# Fitting a helical binder to a peptidase S24-like surface

How do you grip a protein surface where greasy side chains sit close to charged ones? Nonpolar groups gain from being covered, while polar groups pay for losing their water unless they get a partner in return. That is the problem posed by our target, a peptidase S24-like protein from Halobacteria, whose strands and loops present tryptophan and valine alongside arginine, threonine and aspartate.

Here is the target: MTRPSPAAALNGVQVGNICDKGNHRIRTGDIAVVYATYYDADGWVVRRVMCDCGSRTIGLPTDGADEVIVEAVWWAGRLVGVKTVDRSRP

And here is our starting design, a helical minibinder of 78 residues: SMLRRVLRILGGVSVETIVRIISEFYGVDPDEAVAYFRRDGTSDREHRRKIRAYVRRIARSSPRKLRRLYRIARRLAQ

Predicted complex (target, then binder):
């Protein structure tokens, strides 16, 4: 079964500049830690954007969703260089 | 090595030029990215450190992407 990889789907996605965990401003060149979910109807959707303070580990998995944590570089409002660092399902 | 060549080019240009190179590599509007950079207040030294670390990350993960970054850097550094 093939679905788009989180890294491919999230690369280039526009996100906000305020960390959802610490309220710090995210600036061009900073590491962003992003929580995203996959549903067939929506594909990969960003749920939280955090600065380098963000946890790299999914806590309690949500039933029925494929979940991911990615690291990326925040570049002028967009996620670039996206790398998956945790997933709720293989 | 290709990594050394890329880092040499980036070390020889202004931080604004580096921002333009990275922006073109990612397909982000370079004028928008330069405007963001100017507003952020990050020092040139700190910016260069972040970019060098990021370029090394690319080099470890994708030789093709590093070669593409080199071609863009070479073109824009003229």
């Amino acid at each position: 079964m093939t679905r788009p990889s989180p890294a491919a789907a999230l690369n280039g996605v526009q996100v906000g500049n305020i960390c959802d965990k610490g309220n710090h401003r995210i600036r061009t060149g900073d590491i962003a830690v992003v929580y995203a979910t996959y549903y067939d109807a929506d594909g990969w959707v960003v749920r939280r954007v955090m600065c380098d303070c963000g946890s790299r580990t999914i806590g309690l998995p949500t039933d029925g969703a494929d979940e991911v944590i990615v690291e990326a570089v925040w570049w002028a409002g967009r996620l670039v260089g996206v790398k998956t660092v945790d997933r709720s399902r293989p | 090595s290709m990594l050394r060549r890329v880092l040499r080019i980036l070390g020889g240009v202004s931080v604004e030029t580096i921002v333009r190179i990275i922006s073109e590599f990612y397909g982000v509007d370079p004028d928008e990215a330069v405007a963001y950079f100017r507003r952020d207040g990050t020092s040139d030294r700190e910016h260069r450190r972040k970019i060098r670390a990021y370029v090394r990350r690319i080099a470890r993960s994708s030789p093709r992407k590093l070669r593409r970054l080199y071609r863009i850097a070479r073109r824009l550094a003229q």

Nothing here has been assayed; every structure and every effect on binding is a model's prediction. Each variant makes one replacement in the parent sequence, meaning the best design up to that point, and is compared with it.

## Helix 2 and the target's strands

We begin with Tyr26Phe, which is predicted to be a better binder than the parent sequence. The starting design cannot be placed reliably on the target, so we have no earlier contacts to compare. The new phenylalanine, in binder helix 2, rests against the target's Val73, Trp75 and Val80. Those partners are largely nonpolar, so removing the tyrosine hydroxyl plausibly spares the cost of burying a polar group. We carry Phe26 forward.

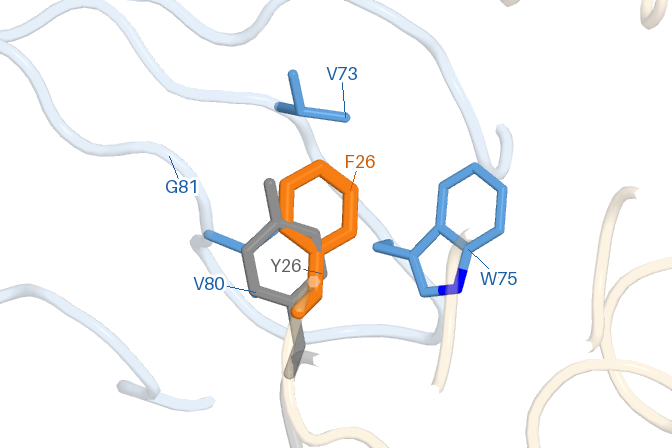
Tyr26Phe near target Val73, Trp75, Val80 and Gly81, with the old side chain in gray, the new one in orange and target residues in blue. Throughout, dashed lines are the polar contacts of just the one model drawn; only those that persist from model to model count as bonds in the text.

## Helix 3 and the loop leading into it

For Asp40Gln, in helix 3, the computed verdict on binding is unfavorable. The aspartate lies against target Arg27, hydrogen-bonds to it through the binder's backbone, and also bonds to the backbone of target Thr28. Glutamine still touches both and even reaches target Trp74, but the backbone bond to Arg27 disappears. Perhaps the longer side chain shifts the main chain out of position.

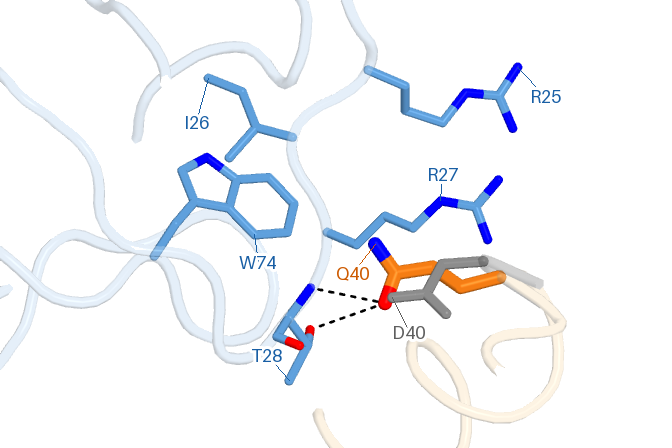
Asp40Gln beside target Arg25, Ile26, Arg27, Thr28 and Trp74.

Val28Leu, in the binder's loop, gives a predicted loss in affinity. Valine sits against target Trp75, whereas with leucine no dependable arrangement of the complex emerges. Both residues are hydrophobic, so shape is the likelier issue: leucine branches one carbon farther from the backbone.

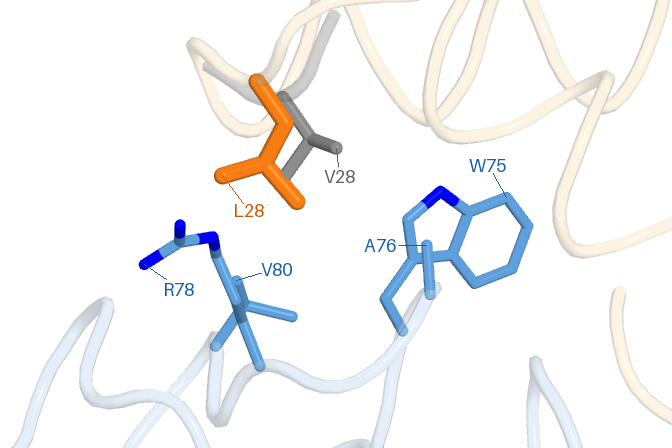
Val28Leu with target Trp75, Ala76, Arg78 and Val80.

Back in helix 3, the Ala33Trp variant's affinity is estimated to be lower than that of the parent sequence. Alanine only grazes target Trp75 and Ala76, and with tryptophan the binder's placement becomes uncertain. Light contact can look like spare room, but there is probably too little here for an indole ring.

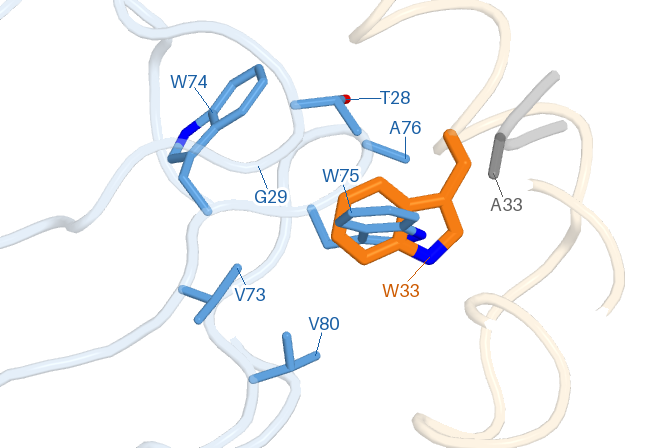
Ala33Trp laid onto the parent's pose, with target residues including Trp74, Trp75 and Ala76.

With Val28His, the design is expected to rank below the parent sequence as a binder. Valine's contact with target Trp75 gives way to a complex the model cannot settle. A flat, polar ring seems a poor substitute for a compact hydrocarbon.

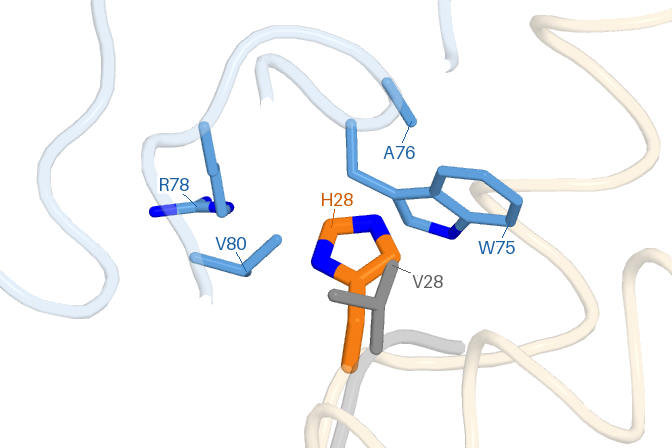
Val28His with target Trp75, Ala76, Arg78 and Val80.

## Helix 4 and the target's aspartate

Next comes Lys50Leu, modelled as a worse binder than the parent sequence. This helix 4 lysine forms a salt bridge with target Asp30, and the leucine variant has no reliable bound position. Leucine offers the carboxylate no partner, which may explain the drop.

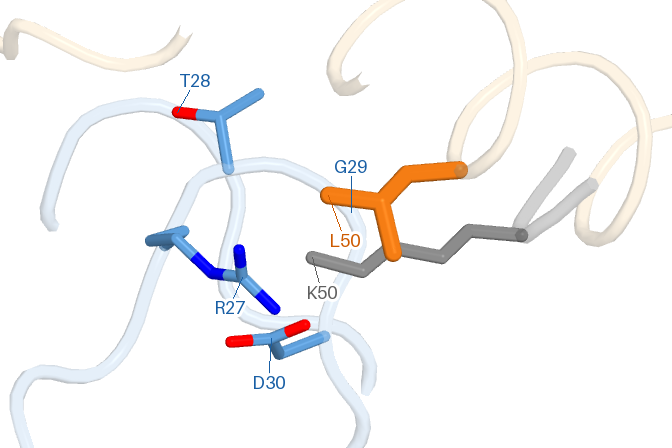
Lys50Leu beside target Arg27, Thr28, Gly29 and Asp30.

## Along the loop and its flanking helices

Looking at Val28Ile, the predicted verdict is neutral. Isoleucine keeps valine's contact with target Trp75 and extends to Arg78 and Val80, without evident benefit. Notice that valine and isoleucine both branch at the beta carbon, while leucine and histidine do not. That shape may be what this loop needs. The parent sequence keeps valine.

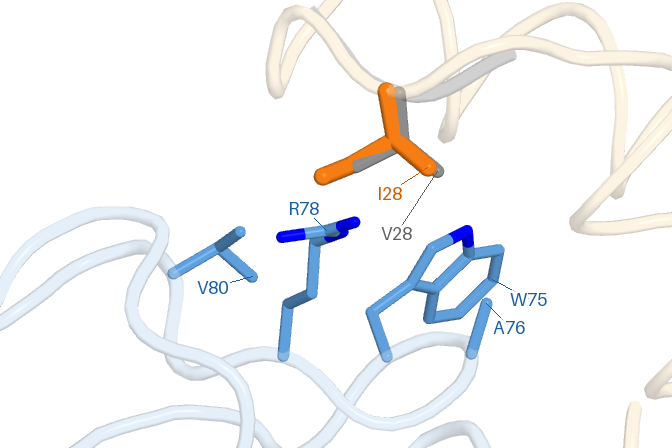
Val28Ile with target Trp75, Ala76, Arg78 and Val80.

Asp40Trp brings a large computed loss in affinity. Where aspartate is hydrogen-bonded to target Arg27 and Thr28, tryptophan leaves us without a trustworthy complex. A bulky aromatic group presumably cannot reproduce that close fit to a polar loop.

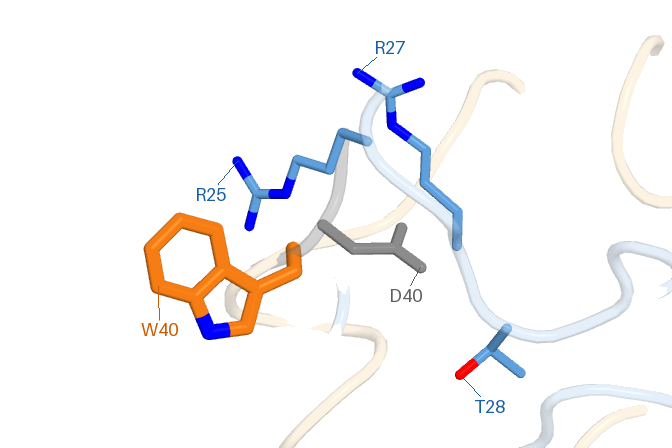
Asp40Trp laid onto the parent's pose, beside target Arg25, Arg27 and Thr28.

For Ile22Met, in helix 2, estimated affinity is higher than that of the parent sequence. Both side chains lean on target Trp75, and elsewhere binder Lys50 gains contact with target Gly29. Unbranched, flexible methionine may fit the indole more comfortably and let the binder settle, although the contacts alone do not establish that. Met22 joins Phe26 in the parent sequence.

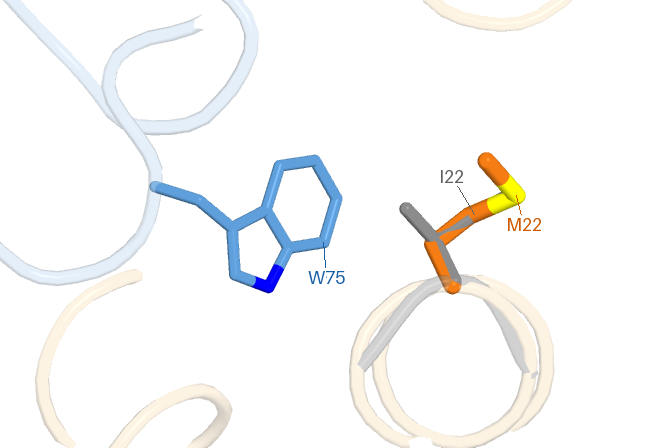
Ile22Met next to target Trp75.

## Helices 3 and 4 against the target

With Lys50Leu, now made alongside Met22, the binder is predicted to rank far below the parent sequence. Leucine still touches target Gly29, but the salt bridge to Asp30 is gone. The changes spread: binder Asp40 loses its hydrogen bonds to target Arg27 and the Thr28 backbone, and binder His47 leaves target Trp75.

A new salt bridge from binder Glu32 to target Arg78, and contact between binder Thr42 and target Arg27, do not compensate. We can infer that the lysine's charge pair helps hold the wider interface in register.

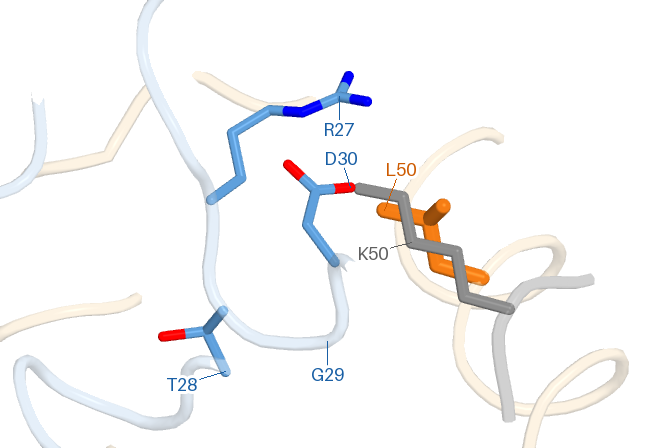
Lys50Leu with target Arg27, Thr28, Gly29 and Asp30.

The Asp40Gly variant is predicted to bind less well than the parent sequence. Glycine preserves the backbone hydrogen bond to target Arg27, but gives up the packing against it and the bond to Thr28. Binder Lys50 also loses touch with target Gly29. Taken with glutamine and tryptophan, this suggests that the position needs backbone and side-chain interactions together.

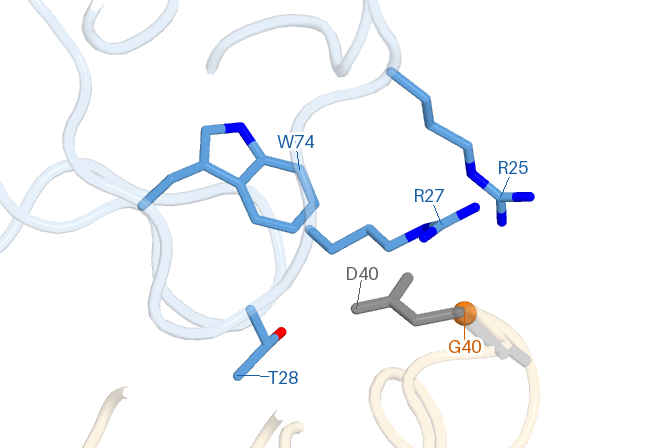
Asp40Gly beside target Arg25, Arg27, Thr28 and Trp74.

For Ala33Met, the modelled verdict is strongly unfavorable. Alanine's glancing contact with target Trp75 and Ala76 is replaced by an uncertain binding arrangement. Even a flexible hydrophobic chain appears to be too much for this spot.

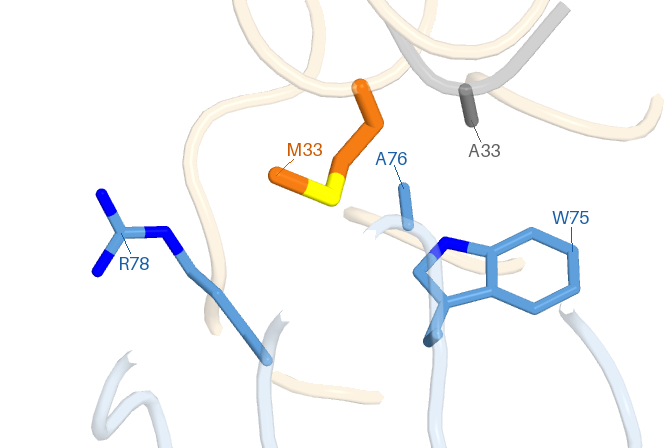
Ala33Met with target Trp75, Ala76 and Arg78.

Ala33Arg produces a steep predicted fall in affinity. Again we go from a light touch on target Trp75 and Ala76 to no convincing placement. Aromatic, flexible nonpolar and charged replacements all fare poorly, so their common feature, size, is the simplest explanation.

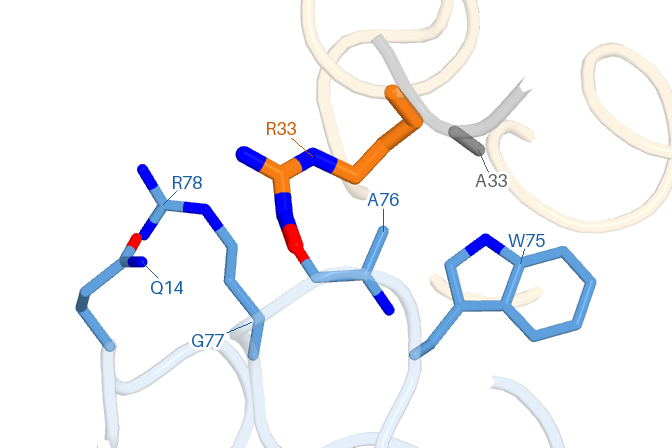
Ala33Arg among target Gln14, Trp75, Ala76, Gly77 and Arg78.

## Helices 5 and 4

The Arg74Glu variant's affinity is estimated to be close to that of the parent sequence. At this position in binder helix 5, neither residue makes lasting contact with the target, which probably explains why reversing the charge matters so little. We keep arginine.

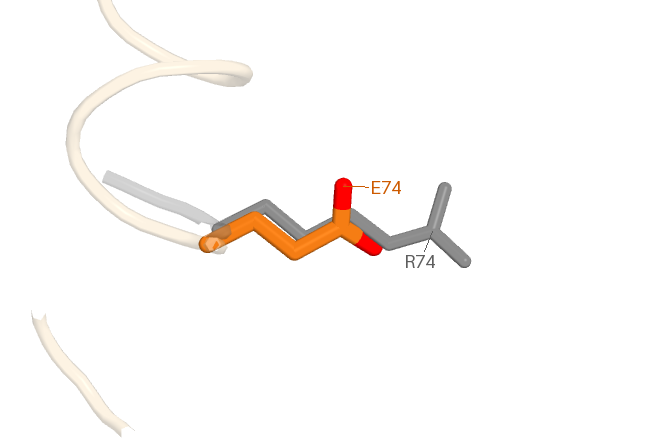
Arg74Glu on the binder, with no target residue near enough to be drawn.

With Ser61Asp, in helix 4, the binder is expected to rank alongside the parent sequence. Serine has no stable partner on the target. Aspartate forms a salt bridge with target Lys83, and binder Val19 comes against target Trp75. The contacts do not explain the lack of gain, though a salt bridge exposed to water is often worth little. Serine stays.

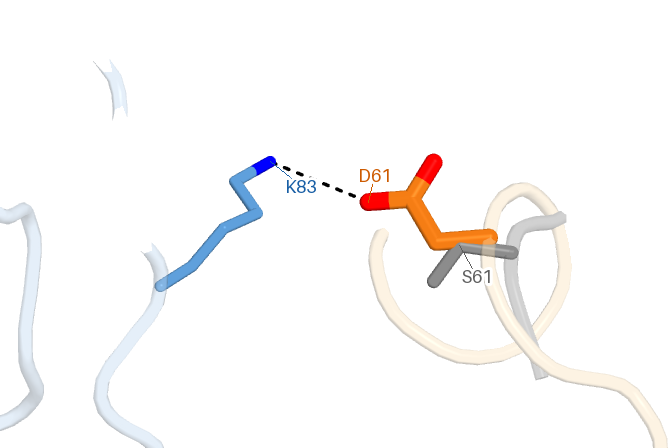
Ser61Asp beside target Lys83.

## Helix 3 beside the tryptophans

Tyr36Gln is predicted to make a better binder than the parent sequence. Tyrosine and glutamine both rest on target Trp74 and Ala76, and the variant adds contact between binder Val19 and target Trp75. That same contact appears with Ser61Asp without a gain, so we should be wary of crediting it. The slimmer glutamine may simply let the helix sit more easily. We carry Gln36 forward.

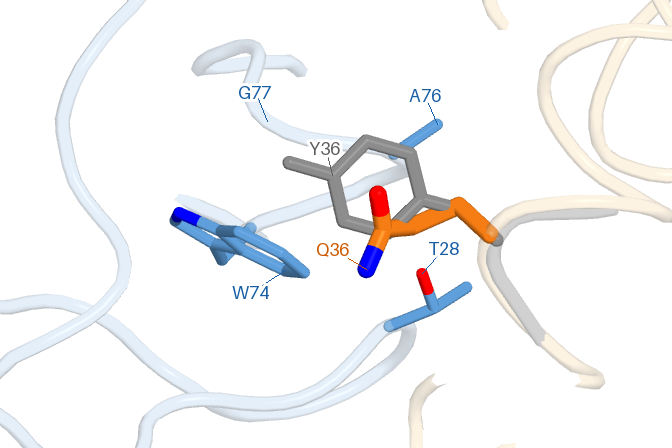
Tyr36Gln beside target Thr28, Trp74, Ala76 and Gly77.

## The interface as a whole

The best design of the series combines Ile22Met, Tyr26Phe and Tyr36Gln. It is predicted to bind far better than the start, and its interface is modelled with confidence.

Its sequence is: SMLRRVLRILGGVSVETIVRIMSEFFGVDPDEAVAQFRRDGTSDREHRRKIRAYVRRIARSSPRKLRRLYRIARRLAQ

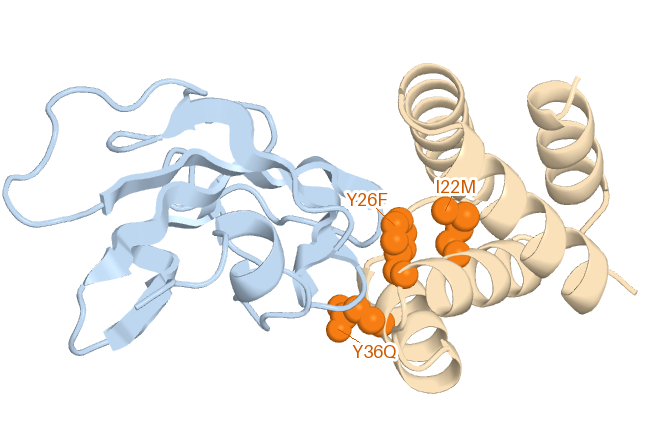
The whole final complex, with the target in pale blue, the binder in pale orange and the side chains from Ile22Met, Tyr26Phe and Tyr36Gln as orange spheres.

So what does this target want? The predictions favor a largely nonpolar cradle for its Trp75, built from binder Val19, Met22, Phe26, Val28, His47 and Ile51, with a hydrogen bond from Ser23. Binder Phe26 and Tyr54 also cover target Val73. Among the binder residues compared, the preferences are phenylalanine at 26, methionine at 22, a beta-branched hydrophobic residue at 28, and glutamine at 36, against target Trp74 and Ala76.

On the polar side, the predictions favor a short aspartate at binder position 40, fitted to target Arg27 and Thr28, and a positive lysine at 50, paired with target Asp30. They argue against bulk at 33, a ring hydroxyl at 26, enlarging or removing the side chain at 40, and trading the charge at 50 for a hydrocarbon. Throughout, predicted binding seems to depend more on how well a side chain fits than on how many neighbors it touches.